Q: The target is a HEAT repeat domain-containing protein from Kribbella: MSDESWGDLRARCVVPFYQHMMGINALEAAPSVLAEVAALVDTVEPDQVVYLLRSGWREQVIGAWLSLAHPYDESVLAAVRHALETSNGSLTAPCLLAVLVASDAPTAISLIQGYYEADVARSWGSAGLAQAAAATLPDSPLPAPAADDTETFMALSMIANCLKPATDQTAANSDS

The starting design is a 66-residue minibinder: MTKEERFIEELRELVKKYGSPEQVEDFEKLVRGASRFLKGIKDKENILNYLDMLAEFVSAVIQEAQ

Backbone model:
């Protein structure tokens, strides 16, 4: 039934990888881990990504990275936004900020601002990364980020670019 | 030494005892990633979830060794 199918999804995508990919851990992930996660990006369907993003925080870490498989799917984009809106901290926010900016969604700046305000109020630890994410977008209303936060966010963005589907990247380059 | 730092040291000793050199290295990567947030975080739930994540890693290492 669908619970068994979702259980298999969690076992193959979440359990082996979430620790390596959460927060800023992706910056030190072994190349083999990144390659395995990139391979998962090639396998997932939109409903699987939505399921992960609407589950617990461990699933949301992986769902964020796997959302890159479907960058224009509206249900996936809505799930990324929902996960950030309901995030309560640094467990998920760095990943969600990186993929939200990569999606170039028109609502990104307001979502990042909402997260920033909550993080500042609650001391969740990722307010600086939210500032850095907003600074990549036009007319950021947030204070300028510290250099360390800019460097960290840029590195997370580079990981996101490395995880994009190979066929998507190859097709784009071939067409130009 | 804070309670969080003491707990992480106890986990480190377990990974050294039961884990491969590669697993010890992976643990240290996870600790470095968590350290940035643990120093500035006052939210107790987030702190506990970070520590629980590290404990899950170590538990898996111990299970694999048995």

How does it sit on the target?

A: All structures here are computed, and each change in binding reflects a model's assessment of the interface, not a measurement. The binder's second helix lies against target His20, Ile24 and Glu28, and the following loop meets target Ser123 and Trp124. Its third helix sets Tyr50 and Met53 against a patch around target Met22, while binder Asp52 and Glu56 form salt bridges with target Arg58.

Q: With that as the running best, what do the binder mutations D26G and K42S do?

A: Predicted binding is greatly reduced. Gly26 gives up the aspartate's contact with target His20, and Ser42 loses the lysine's backbone hydrogen bond to target Ser123. Binder Lys29 and Tyr50 also lose hydrogen bonds, suggesting a wider shift that a new salt bridge from binder Asp43 to target Arg122 cannot offset.

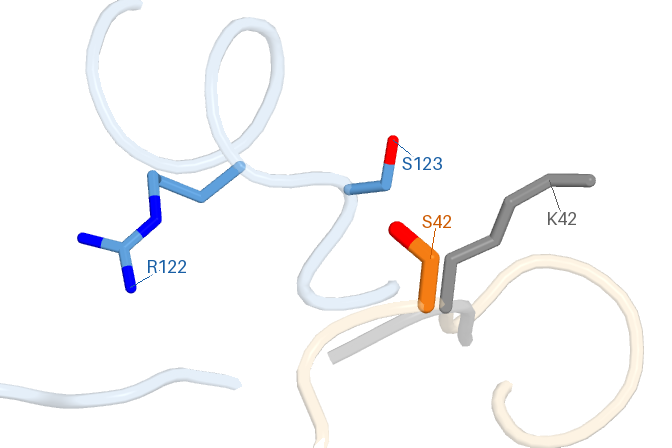
K42S beside target Arg122 and Ser123, with the old side chain gray, the new one orange and target residues blue. Throughout, dashed lines are the polar contacts of just the one model drawn; only those that persist from model to model count as bonds in the text.

Q: What about L30S with R32K?

A: This candidate underperforms badly in silico. Leu30 rested against target Gln19 and Arg32 paired with target Glu28, but now the binder cannot be placed reliably, so there are no new contacts to explain the loss.

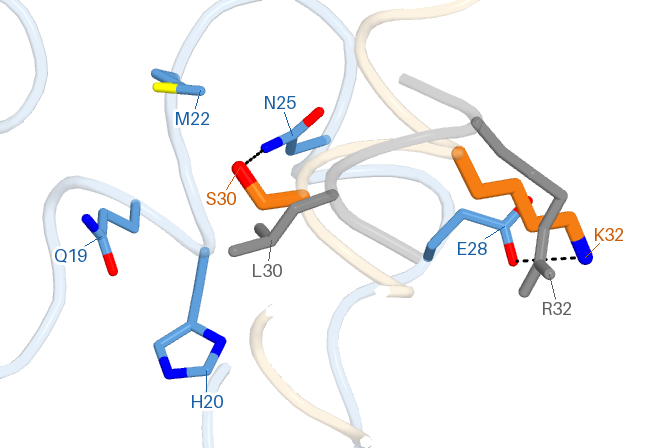
L30S and R32K near target Gln19, His20 and Glu28.

Q: And R36Y with F37K?

A: Predicted binding is reduced. Tyr36 still touches target Ile24 but lacks the arginine's bonds to target Asp149 and Thr152. Phe37 lay against target Ile24, Ser90 and Gly125, whereas Lys37 finds no lasting partner, perhaps because a charge suits this uncharged patch poorly.

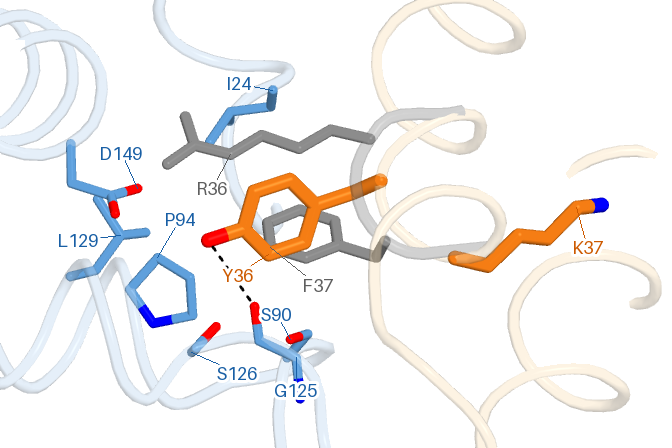
R36Y and F37K with target Ile24, Ser90, Gly125 and Asp149.

Q: How do R36F and I41A fare?

A: Predicted binding is essentially unchanged, and the start remains the running best. Phe36 trades the arginine's polar bonds for hydrophobic contact with target Ile24 and Leu129, while the small Ala41 only grazes target Trp124, where isoleucine packed. Neither original side chain appears indispensable.

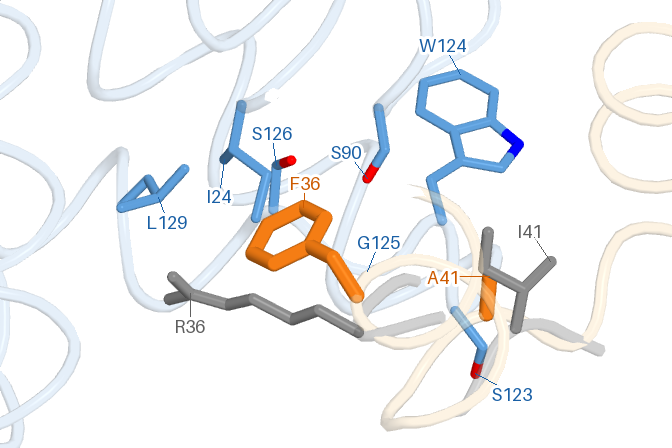
R36F and I41A with target Ile24, Trp124 and Leu129.

Q: What happens with L30V and E45L?

A: Predicted binding is sharply reduced, and no trustworthy arrangement emerges. Leu30 had contacted target Gln19, while Glu45 only brushed target Asn88. Valine's shorter reach may matter, but the two effects cannot be separated.

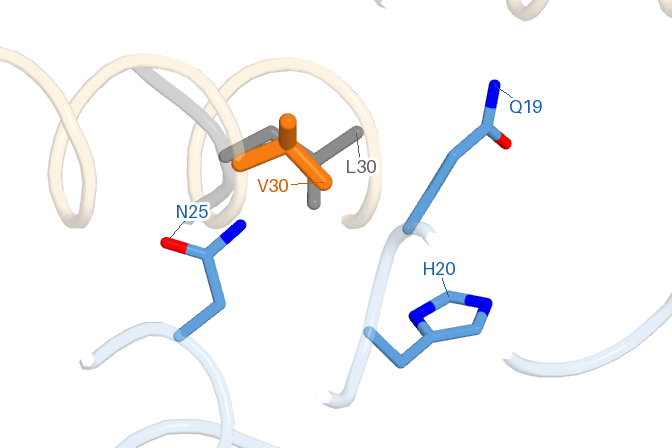
L30V near target Gln19, His20 and Asn25.

Q: And R36Q together with F57L?

A: The pair underperforms by a wide margin in silico. Gln36 keeps only the contact with target Ile24, and Leu57 scarcely reaches target Gln19, which the phenylalanine leaned on. Binder Lys29 and Tyr50 also lose their hydrogen bonds to the target's backbone, so both helices may be less well seated.

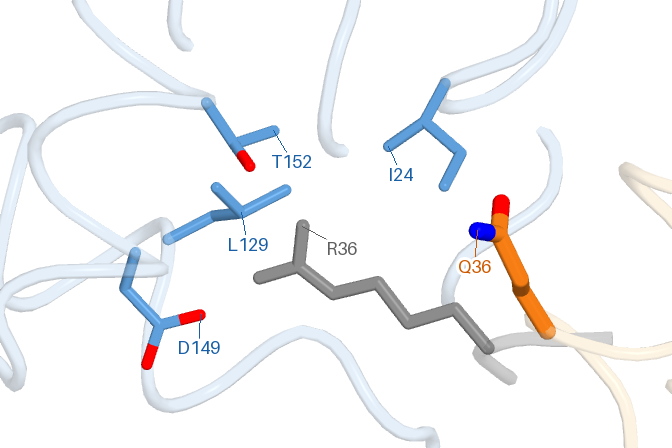
R36Q with target Ile24, Asp149 and Thr152.

Q: What do K29P and R36N give?

A: They reduce predicted binding. Pro29 still touches target Glu28 but cannot donate the lysine's hydrogen bond, and Asn36 keeps little of the arginine's contact. Other contacts rearrange, with binder Phe37 leaving target Ile24 and meeting Leu91, possibly because proline distorts the helix.

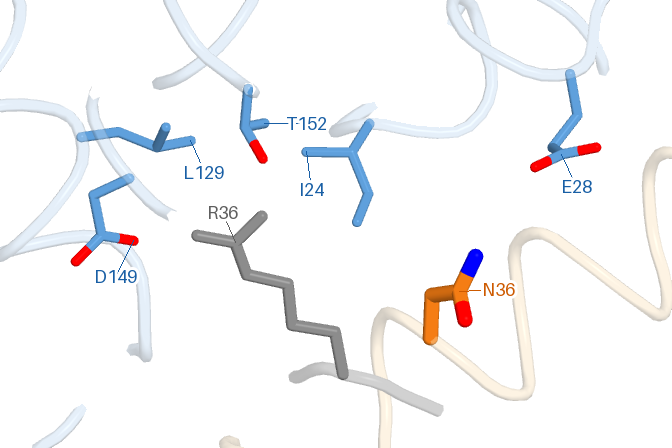
R36N with target Ile24, Glu28, Asp149 and Thr152.

Q: How about I41L and Y50F?

A: Predicted binding is much reduced. Leu41 loses the contact with target Trp124. Tyr50 nestled against target Met22, Ser90 and Leu91 and hydrogen-bonded to the Ser90 backbone, whereas Phe50, lacking the hydroxyl, merely skims Leu91. That hydroxyl may help locate the ring.

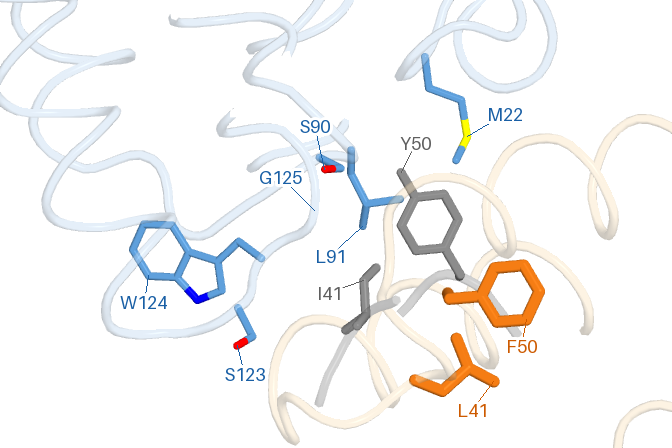
I41L and Y50F with target Met22, Ser90, Leu91 and Trp124.

Q: What if Y50F comes with E45L?

A: This candidate also underperforms heavily in silico. Leu45, like the glutamate, hardly meets target Asn88. Phe50 stays against target Met22 and Leu91 but loses Ser90, which suggests that hydrophobic packing does not make up for the hydrogen bond.

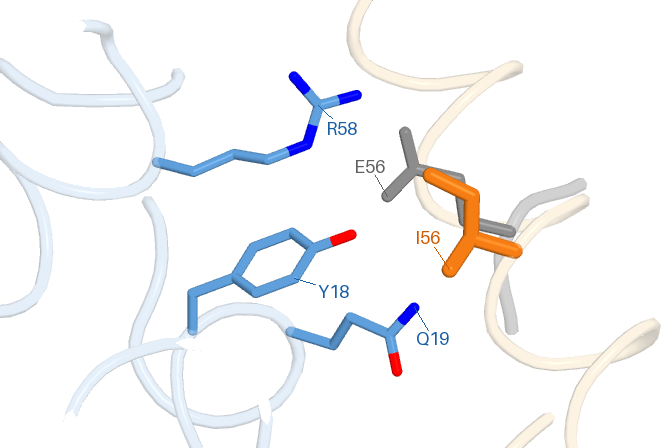
E56I from the candidate below, with target Tyr18, Gln19 and Arg58.

Q: What is the outcome for I41F with E56I?

A: Predicted binding is greatly reduced, and the binder's position becomes uncertain. Ile41 had rested on target Trp124, and Glu56 had bonded to target Tyr18 and Arg58. Isoleucine can make neither polar bond, a plausible cause, although the bulkier Phe41 may contribute.

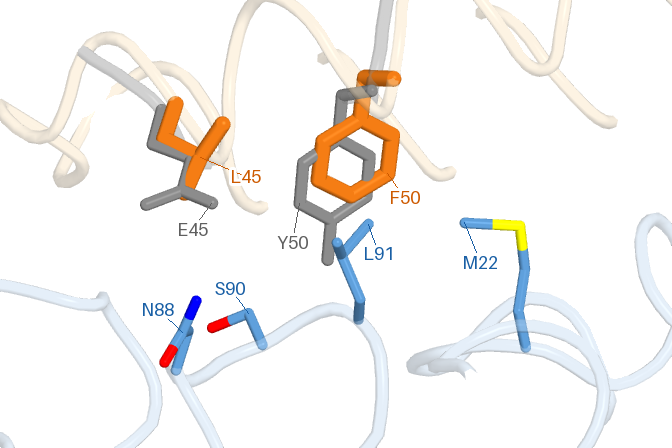
E45L and Y50F from the earlier candidate, with target Met22, Asn88, Ser90 and Leu91.

Q: And N46E with E56T?

A: These underperform severely in silico, leaving no dependable pose. Glutamate cannot donate the hydrogen bond that binder Asn46 made to the backbone of target Asn88, and Thr56 has no charge to pair with target Arg58. Either loss could matter.

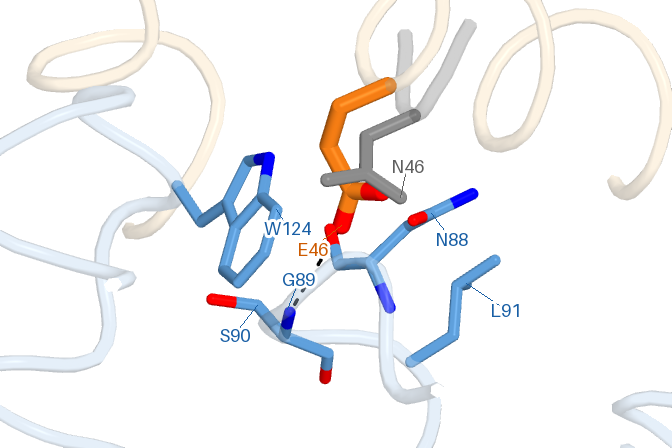
N46E with target Asn88, Leu91 and Trp124.

Q: What follows from A34E and D43E?

A: Predicted binding is strongly reduced. Ala34 lightly touched target Asn25 and Asp43 lay against target Trp124. Longer side chains might crowd those sites, but the modelled complex is too uncertain to show why it suffers.

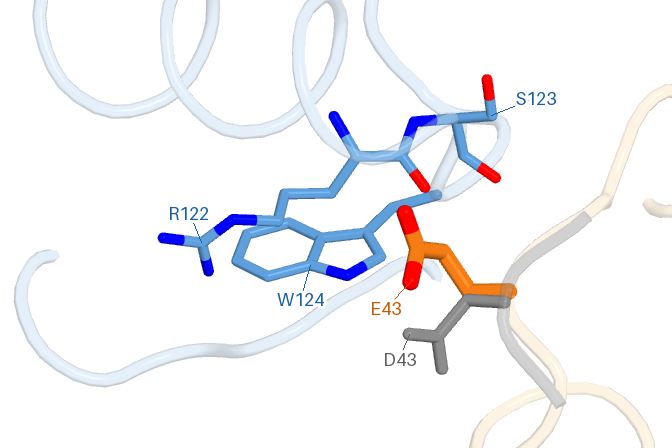
D43E, laid onto the earlier design's pose, with target Arg122, Ser123 and Trp124.

Q: How do F37Q and G40Y compare?

A: This candidate outperforms the start in silico and becomes the running best. Gln37 keeps the phenylalanine's contact with target Ile24 and adds hydrogen bonds to target Ser90 and Ser126. Tyr40 settles on target Gly125, whereas glycine only grazed target Ser123. An amide suits serines, and a ring can lie close over a glycine, so either may help, despite lost packing against target Trp57 and Trp124.

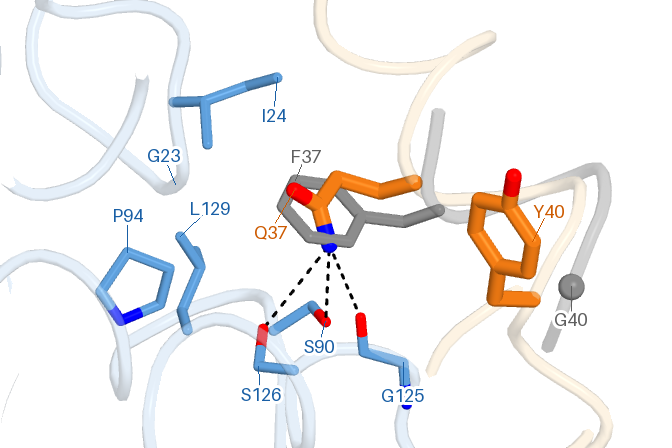
F37Q and G40Y with target Ile24, Ser90, Gly125 and Ser126.

Q: With both carried forward, what do A34P and D52T do?

A: They greatly reduce predicted binding. Pro34 loses the alanine's faint contact with target Asn25, and Thr52 gives up the salt bridge to target Arg58. Binder Lys39 gains salt bridges to target Asp148 and Asp149, but binder Lys42 and Tyr50 lose their hydrogen bonds, perhaps because proline disturbs the second helix.

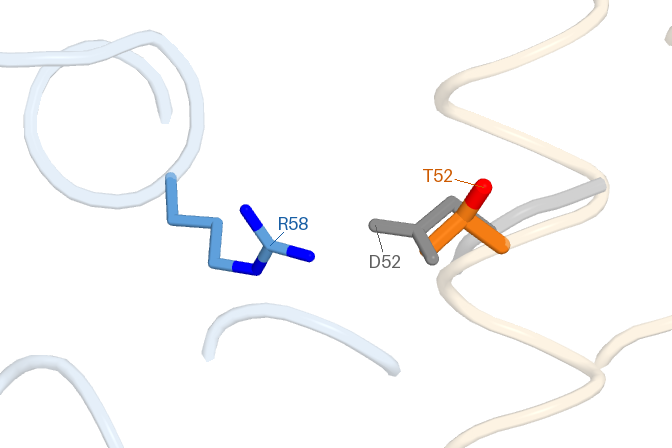
D52T beside target Arg58.

Q: What about R36K and Y50F?

A: The candidate underperforms the running best by far in silico. Neither new residue holds a stable contact, so position 36 lets go of target Ile24 and Thr152, and position 50 of target Met22, Ser90 and Leu91. Binder Lys42 also leaves target Ser123. The missing hydroxyl is again a likely contributor.

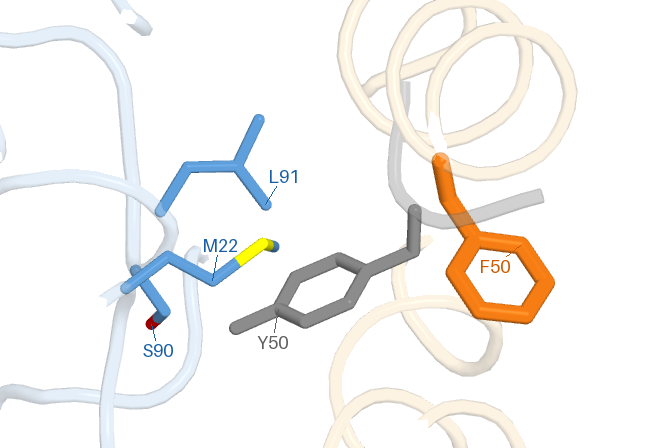
Y50F with target Met22, Ser90 and Leu91.

Q: And L30F with N46I?

A: Predicted binding is improved, and both mutations join the running best. Phe30 keeps the contact with target Gln19 and extends to His20. Ile46 exchanges a hydrogen bond for packing against target Asn88, Leu91 and Trp124, a largely hydrophobic group. Binder Asn49 and Met53 also gain contacts with target Trp57. Fuller packing probably helps, though neither mutation can be credited alone.

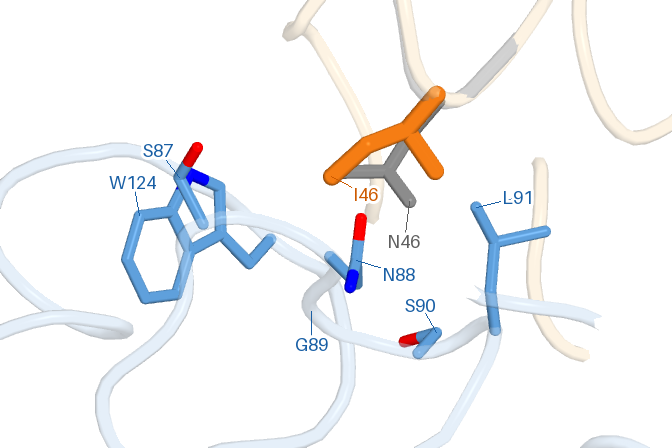
N46I with target Asn88, Leu91 and Trp124.

Q: From there, what do F30Y and F57L do?

A: Predicted binding is sharply reduced, so neither is kept. Tyr30 adds a hydrogen bond to target His20 and contact with Asn25, and Leu57 packs against target Gln19, which Phe57 had come to touch only lightly. Binder Asp26 loses target His20, but the contacts do not explain so large a drop.

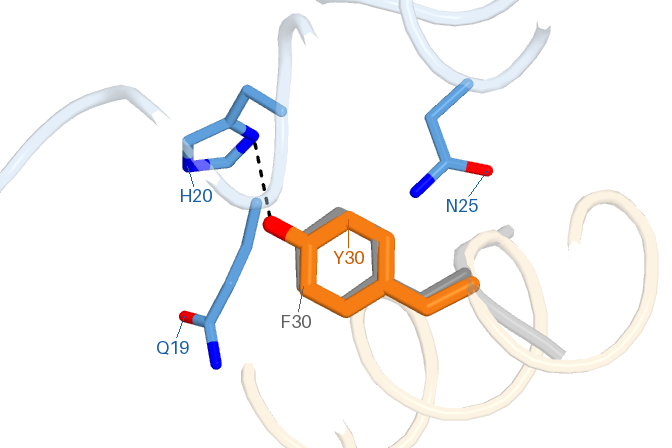
F30Y with target Gln19, His20 and Asn25.

Q: Which design is best overall?

A: The one carrying L30F, F37Q, G40Y and N46I, which far outperforms the start in silico and has a confidently predicted interface: MTKEERFIEELRELVKKYGSPEQVEDFEKFVRGASRQLKYIKDKEIILNYLDMLAEFVSAVIQEAQ

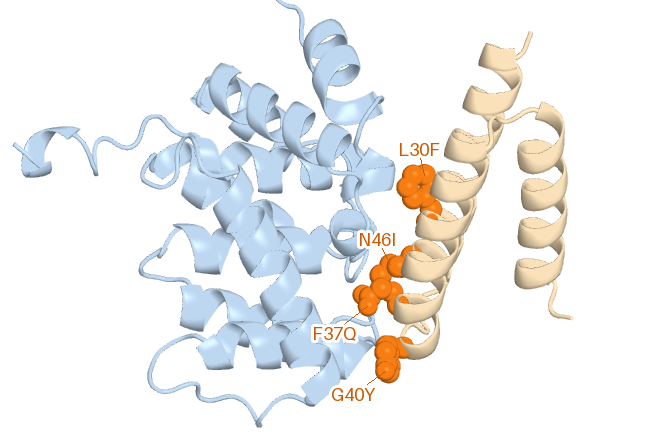
The whole final complex, with the target pale blue, the binder pale orange and side chains that differ from the start as orange spheres.

Q: What does this target want from a binder?

A: The predictions favor a packed core, with binder Ile46 against target Leu91 and Trp124, binder Met53 against target Met22 and Trp57, and binder Tyr50 bonded to the backbone of target Ser90. On the second helix they favor Phe30 by target His20, a neutral Gln37 by target Ile24 and Ser90, and Tyr40 over target Gly125. The hydrogen bonds of Gln37 do not persist in the final model, so its fit may matter as much. Polar links surround this core: binder Glu56 to target Tyr18 and Arg58, binder Lys29 and Arg32 to target Glu28, and the backbone of binder Lys42 to target Ser123.

They disfavor phenylalanine at binder position 50, uncharged replacements at 56, serine, valine or tyrosine at 30, lysine at 37, leucine at 57 and proline in the second helix. Every mutation comes paired with another, so each of these preferences remains an inference.